# Side-chain replacements in a minibinder against ATP synthase subunit F

The target is A-type ATP synthase subunit F from Candidatus Bathyarchaeota archaeon.

Target sequence: MARIAVIADRDTAVYFRLAGIKDSYSVKDSQEAERKLIEISQNTEIAVIIIAERLAEEIQHVITKISEKRLYPLIISVPDKHGPIPRKIDPIAELIKRTVGVEIKVE

Starting binder sequence: QFEYLKRILDIAKMFLDKANEGGGSPKTKKEIRLFRRLFQLLQSFIRARHDKEEAKEVLEKIEKFKDDFEKDERLKEFFDAFIDFAEDLLKQQ

Here is the predicted structure of the unmutated complex.
Amino acid sequence: MARIAVIADRDTAVYFRLAGIKDSYSVKDSQEAERKLIEISQNTEIAVIIIAERLAEEIQHVITKISEKRLYPLIISVPDKHGPIPRKIDPIAELIKRTVGVEIKVE
Amino acid sequence: QFEYLKRILDIAKMFLDKANEGGGSPKTKKEIRLFRRLFQLLQSFIRARHDKEEAKEVLEKIEKFKDDFEKDERLKEFFDAFIDFAEDLLKQQ
């Protein structure tokens, strides 16, 4: 049965673990986040990876590479307790633009 | 307790239910791609939440997917949950 994994700062990871997510991992920085993301992206039982937004911003190139040609896992960023990082350019919006133009036209 | 985290978790669980339901059929893969796109648009909305004009533009794009999701009760439920979440974020900013 497919599962959710979390990669985040300590407080966010604890929140998801208390909410019942078994695969909730606390990482200290974006380098640890990248290593963990690559590791669990190879696990076919993980269909969704939730990653803290501040970590995701630093490793967006890895997230894009994993997401480009694979239906799974779905990688979702969430705000942490420190709040979101305001950005004028949104790499996720650019990914959506590429996907919308190719994937959604005709059912 | 961060309300946004709970809402994201609830939506992620709905996606898992759909993923576990259909296996590898072409119809199921198409539906998963639609869900993936809606998640990506929601993430764009979350990033834009401090700029109401950008947030409105993203929400309008999300609503344009409505027709894609009205064909199946469970897809519609999933879409409605996403829209409710996006509107809650905008209203509380």
């Amino acid at each position: 049965m497919a599962r959710i994994a979390v990669i985040a700062d300590r407080d966010t990871a604890v929140y998801f673990r208390l909410a019942g997510i078994k695969d909730s991992y606390s990482v200290k920085d974006s380098q640890e986040a990248e290593r963990k993301l690559i590791e669990i992206s190879q696990n076919t039982e993980i269909a969704v990876i939730i990653i803290a937004e501040r970590l995701a911003e630093e490793i967006q190139h890895v997230i894009t590479k994993i997401s480009e040609k694979r239906l799974y896992p779905l990688i979702i960023s969430v705000p942490d307790k420190h709040g979101p990082i305001p950005r004028k350019i949104d790499p996720i919006a650019e990914l959506i633009k590429r996907t919308v133009g190719v994937e959604i036209k005709v059912e | 307790q961060f309300e946004y985290l709970k809402r994201i978790l609830d939506i992620a669980k709905m996606f898992l239910d759909k993923a576990n339901e259909g296996g590898g059929s072409p119809k199921t893969k198409k539906e998963i791609r639609l869900f993936r796109r809606l998640f990506q648009l929601l993430q764009s909305f979350i990033r834009a939440r401090h700029d109401k004009e950008e947030a409105k533009e993203v929400l309008e794009k999300i609503e344009k997917f409505k027709d894609d999701f009205e064909k199946d009760e469970r897809l519609k439920e999933f879409f409605d949950a996403f829209i409710d979440f996006a509107e809650d974020l905008l209203k509380q900013q």

All structures and binding effects here are computed, and none has been tested experimentally.

## 1. Binder position 57

The first mutant changes glutamate 57 to lysine in helix 3, where the glutamate has no steady target contact. The predicted binding call is no change. Lysine also makes no lasting contact, which probably explains why reversing the charge matters little. The starting binder remains the working design.

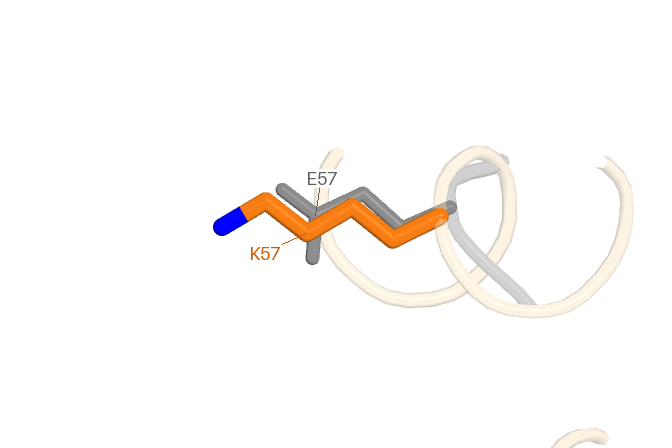
Glutamate 57 (gray) to lysine (orange), with the old binder laid onto the new pose; target residues, otherwise blue, are too distant to appear. In every panel, a dashed line is a polar contact in that particular model; the text goes by what most predictions agree on, which may be fewer bonds.

## 2. Binder position 49

Arginine 49 to leucine alters a helix 2 residue resting against target Pro84. On a quick pass, it seems binding-neutral in the prediction. Leucine loses that contact and the binder shifts, trading other contacts in ways that may compensate. The replacement is dropped.

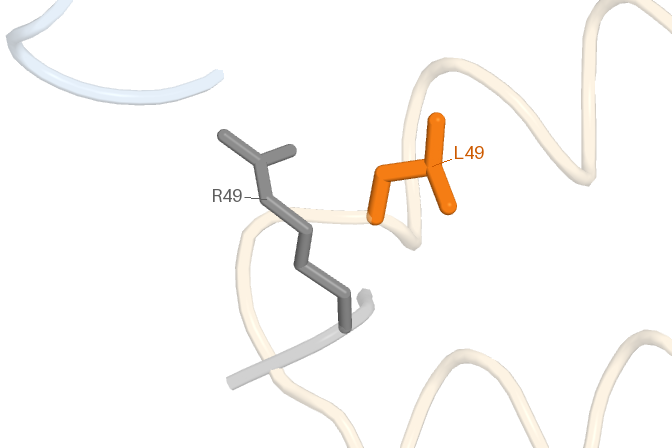
Arginine 49 to leucine, with the old binder overlaid on the new pose and no target residue nearby.

## 3. Binder positions 9 and 16

In helix 1, leucine 9 to phenylalanine accompanies leucine 16 to valine. The first leucine touches target Phe16 and Ile21; the second, target Ala2, Arg3, Ile4 and Val48. Basically, the pair pushes predicted binding downward and is discarded. Phenylalanine adds target Ile4, while the shorter valine loses Arg3. Both remain hydrophobic, suggesting a problem of shape.

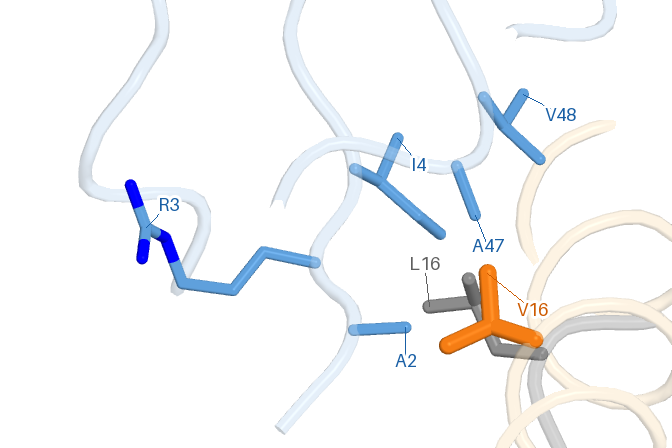
Leucine 16 to valine beside target Ala2, Arg3, Ile4 and Val48.

## 4. Binder positions 8 and 41

This mutant changes isoleucine 8 to leucine, against target Val78, and leucine 41 to glutamine, which starts without a steady partner. Binding is expected to stay level, so the working design stands. Binder Leu8 also reaches target Ile76, while Gln41 stays unengaged. Either hydrophobic isomer apparently suits this target strand.

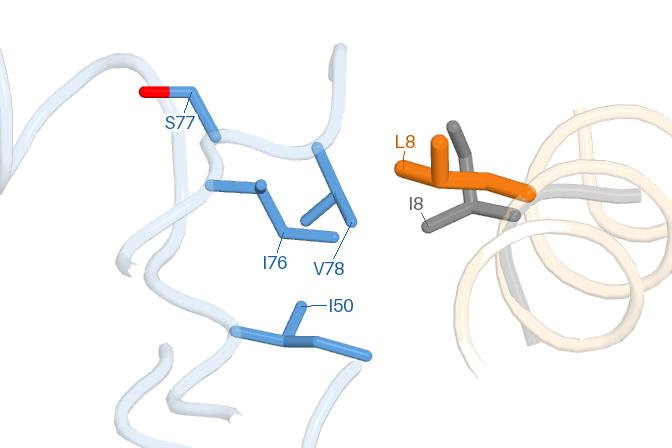
Isoleucine 8 to leucine beside target Ile50, Ile76 and Val78.

## 5. Binder position 6

Lysine 6 to phenylalanine replaces a residue that grazes target Tyr15. What this does to predicted binding is reduce it, so lysine stays. No reliable pose emerges, and contacts cannot explain the loss.

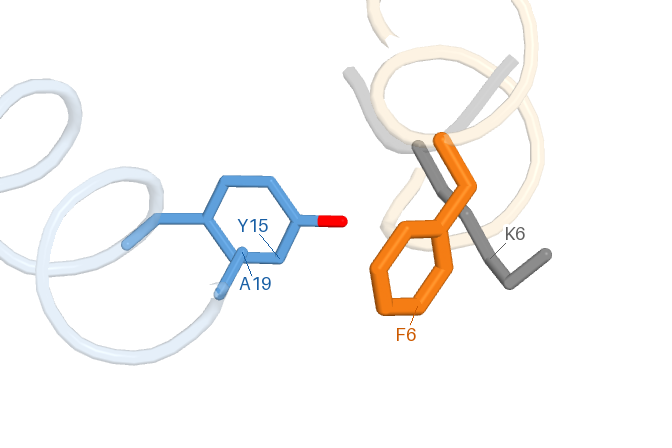
Lysine 6 to phenylalanine near target Tyr15 and Ala19.

## 6. Binder positions 12 and 41

Alanine 12 to glycine comes with leucine 41 to phenylalanine. The alanine brushes target Ile4 and Val48; the leucine has no steady contact. For predicted binding, the pair is strongly detrimental and is discarded. The pose is uncertain, but glycine's flexibility may destabilize helix 1.

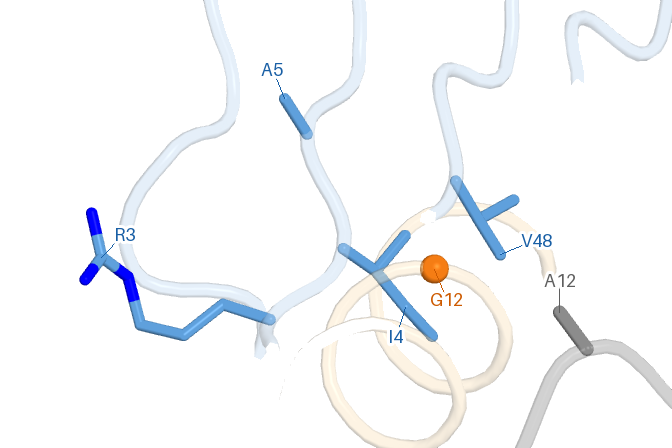
Alanine 12 to glycine, laid onto the earlier pose near target Ile4 and Val48.

## 7. Binder positions 19 and 41

Alanine 19 to isoleucine, against target Tyr72, joins leucine 41 to phenylalanine at the unengaged site. The computed binding call is no change, and neither is kept. Binder Ile19 only grazes target Ala2 and Ala47, while binder Phe41 meets target Leu95, perhaps offsetting lost Tyr72 packing. Tolerance of Phe41 here points toward glycine as the previous mutant's problem.

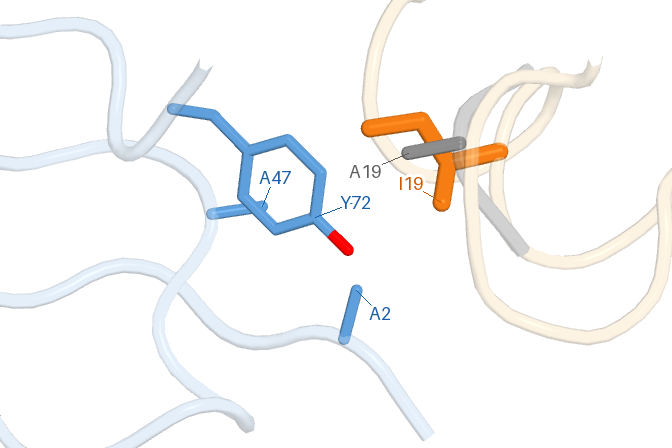
Alanine 19 to isoleucine near target Ala2, Ala47 and Tyr72.

## 8. Binder positions 6 and 9

Lysine 6 to isoleucine is paired with leucine 9 to phenylalanine. The lysine skims target Tyr15; the leucine contacts target Phe16 and Ile21. At a glance, the pair seems to hurt predicted binding badly and is set aside. No dependable pose explains why, though both positions also featured in earlier losses.

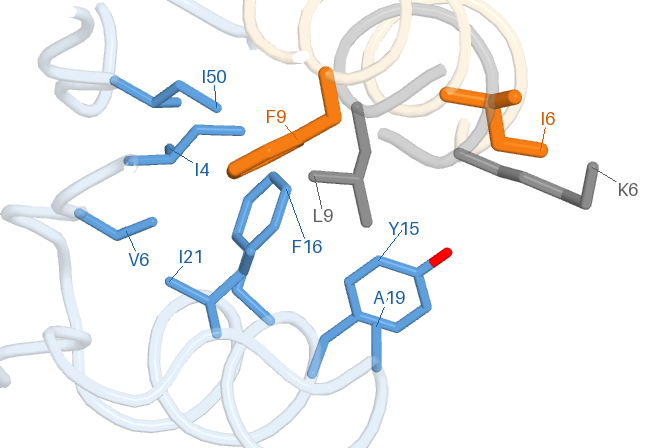
Leucine 9 to phenylalanine and lysine 6 to isoleucine, laid onto the earlier pose near target Tyr15, Phe16 and Ile21.

## 9. Binder positions 4 and 33

Tyrosine 4 to phenylalanine and arginine 33 to lysine alter residues lightly touching target Pro79 and Leu71, respectively. Basically, predicted binding goes nowhere, and neither is retained. Both new residues settle more fully against those partners, but their chemistry probably changes too little to matter.

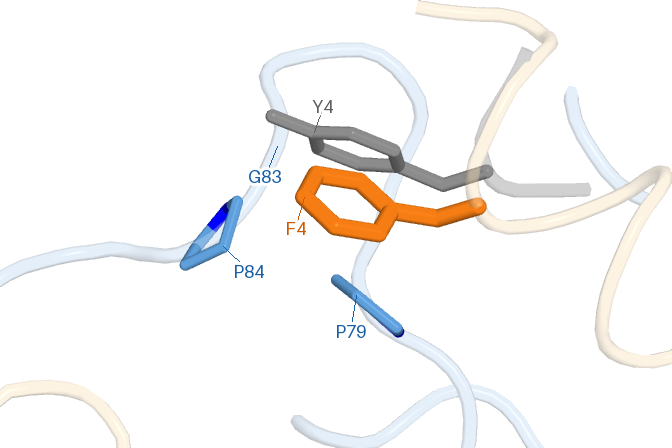
Tyrosine 4 to phenylalanine beside target Pro79, Gly83 and Pro84.

## 10. Binder positions 13 and 44

Lysine 13 to glutamate and serine 44 to glycine change residues that just reach target Ile4 and Ile92, respectively. Binding is expected to stay level with the working design, which stands. Both contacts remain marginal, suggesting that neither original side chain contributes much.

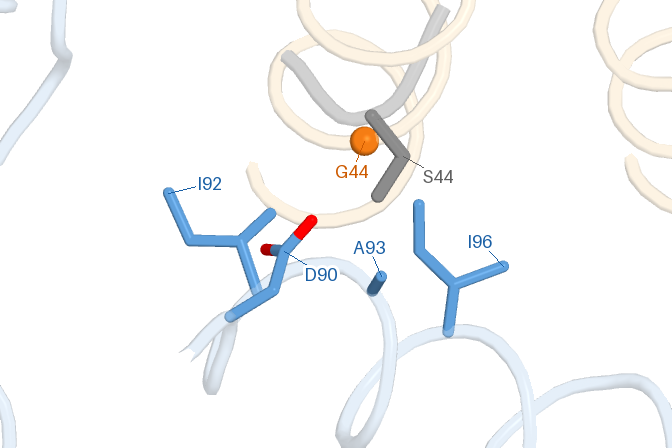
Serine 44 to glycine near target Ile92 and Ile96.

## 11. Binder positions 44 and 47

In helix 2, serine 44 to leucine accompanies arginine 47 to lysine. The serine grazes target Ile92, and the arginine lies against it. What this mutant does to predicted binding is improve it, making it the working design.

The pose shifts, and binder Leu44 meets target Leu95, Ile96 and Thr99. Binder Lys47 forms a salt bridge with target Glu57 and contacts target Arg87. Covering a largely hydrophobic helix face and pairing opposite charges could both help, but their contributions are not separated.

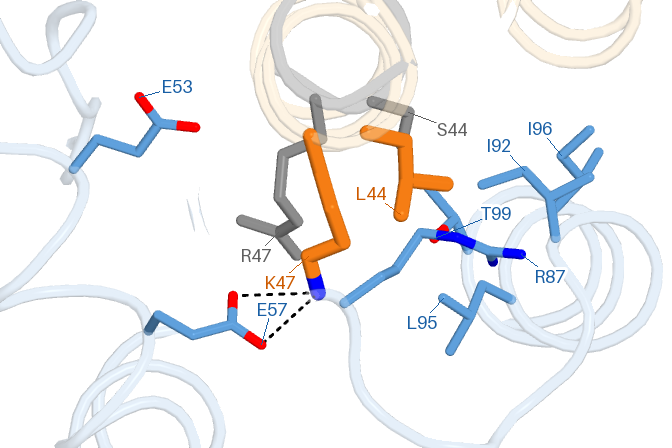
Serine 44 to leucine and arginine 47 to lysine among target Glu57, Arg87, Leu95, Ile96 and Thr99.

## 12. Binder positions 6 and 44

Lysine 6 to glutamate, at the edge of target Tyr15, joins leucine 44 to asparagine, against target Leu95, Ile96 and Thr99. For modelled binding, the pair is detrimental and is dropped. The glutamate's backbone hydrogen-bonds to Tyr15, but asparagine merely brushes Leu95. Lost hydrophobic packing is a plausible cause, although removing binder Lys6 may contribute.

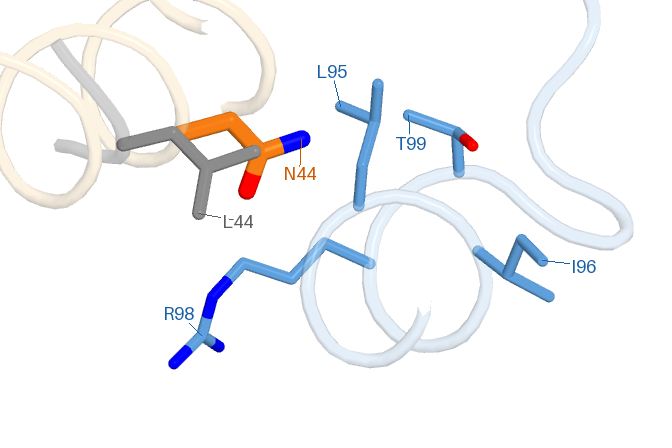
Leucine 44 to asparagine near target Leu95, Ile96 and Thr99.

## 13. Binder position 5

Leucine 5 to alanine shortens a helix 1 residue touching target Thr12, Tyr15, Phe16 and Val78. The predicted binding call is a large gain, and the replacement is carried forward. Alanine keeps Tyr15 and Phe16. Elsewhere, binder Phe39 gains target Val48, and binder Gln43 contacts target Ile76 and hydrogen-bonds to the target's Ser77 backbone. Less bulk may let helix 2 sit better against these strands.

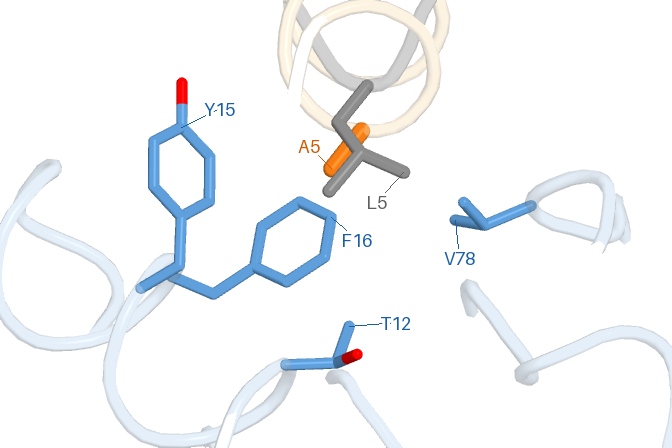
Leucine 5 to alanine beside target Thr12, Tyr15, Phe16 and Val78.

## 14. Binder position 50

Histidine 50 to phenylalanine changes a loop residue lying against target Pro84. On a quick pass, it seems to hurt predicted binding severely, so histidine stays. Phenylalanine meets target Ile92 instead, and the shifted binder loses contacts with target Ile4, Val48 and Ile50. The nonpolar ring may favor a placement that compromises strand packing.

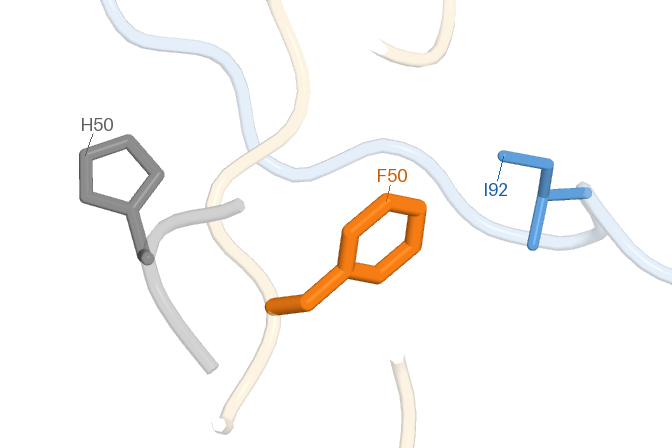
Histidine 50 to phenylalanine near target Ile92, with the old binder overlaid on the new pose.

## 15. Binder positions 12 and 93

Alanine 12 to isoleucine and glutamine 93 to methionine replace residues touching target Ile4 and Pro84, respectively. Basically, the pair pushes predicted binding sharply downward and is discarded. Methionine has no steady partner. Isoleucine adds target Val48, Ile50 and Ile76, but binder Ile8 loses the latter two, suggesting that the extra bulk displaces a neighbor.

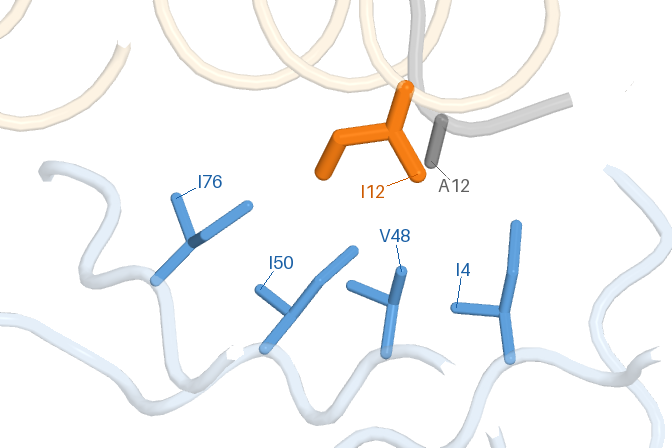
Alanine 12 to isoleucine among target Ile4, Val48, Ile50 and Ile76.

## 16. Binder positions 19 and 46

Alanine 19 to valine accompanies isoleucine 46 to glutamine. The alanine now only skims target Tyr72; the isoleucine contacts target Glu53, Ser77 and Pro79. Binding is expected to increase, and this mutant becomes the working design.

Valine restores packing against Tyr72, which the larger isoleucine lost in mutant 7. Glutamine keeps Pro79 and hydrogen-bonds to the Ser77 backbone. Either a better size match or an amide satisfying a backbone polar group could explain the gain.

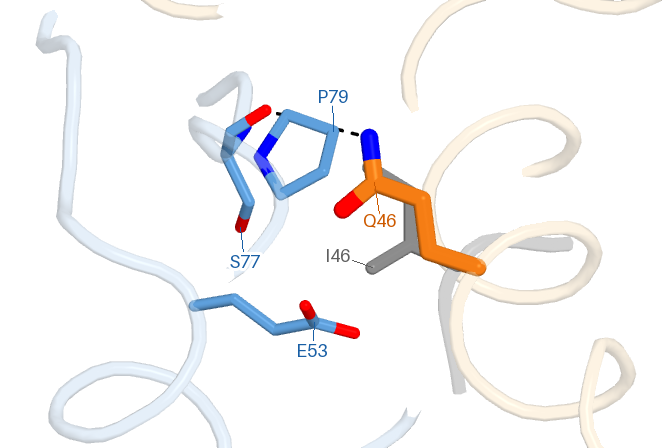
Isoleucine 46 to glutamine beside target Glu53, Ser77 and Pro79.

## 17. Binder positions 53 and 57

Glutamate 53 to lysine and glutamate 57 to lysine alter binder helix 3 residues without steady target contacts. For predicted binding, the pair is neutral and is not kept. Neither lysine engages the target, so these charges probably lie too far away to matter.

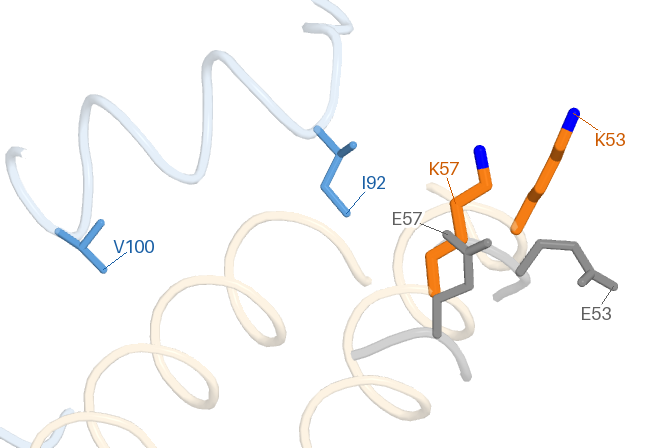
Binder glutamates 53 and 57 to lysine, shown with target Ile92 and Val100.

## What this target wants from a binder

The best design is mutant 16, predicted to bind far better than the start, with a confidently modelled interface. It carries leucine 5 to alanine, alanine 19 to valine, serine 44 to leucine, isoleucine 46 to glutamine and arginine 47 to lysine.

Final sequence: QFEYAKRILDIAKMFLDKVNEGGGSPKTKKEIRLFRRLFQLLQLFQKARHDKEEAKEVLEKIEKFKDDFEKDERLKEFFDAFIDFAEDLLKQQ

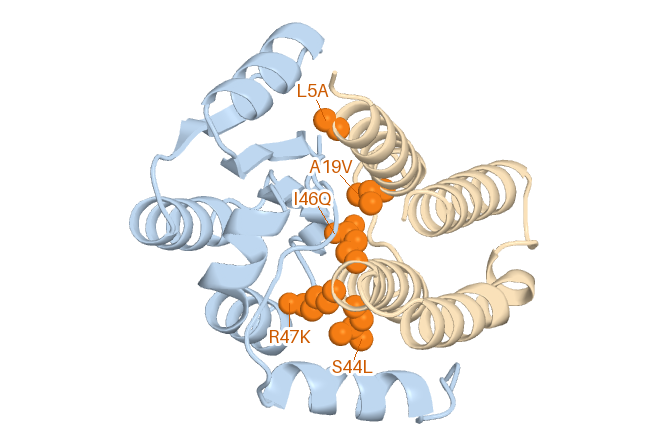
The final complex, with the target pale blue, the binder pale orange and the changed side chains as orange spheres.

The predictions favor hydrophobic coverage of the target's strands by binder Ile8, Phe15, Leu16 and Phe39, with binder Leu9 against target Phe16 and Ile21. Size matters along helix 1: alanine is favored at position 5 and probably at 12, while valine fits at 19.

On helix 2, they favor Leu44 against the target helix bearing Ile96, alongside polar residues with specific partners. Binder Arg36 and Gln46 hydrogen-bond to the target backbone, while binder Lys47 and Arg49 pair with target Glu57 and Glu53.

The predictions argue against phenylalanine at binder positions 6 and 50. Less certainly, because the evidence comes from paired replacements, they disfavor phenylalanine at 9, glycine or isoleucine at 12, valine at 16 and asparagine at 44. Reversing the charges at binder positions 53 and 57 offers no predicted benefit.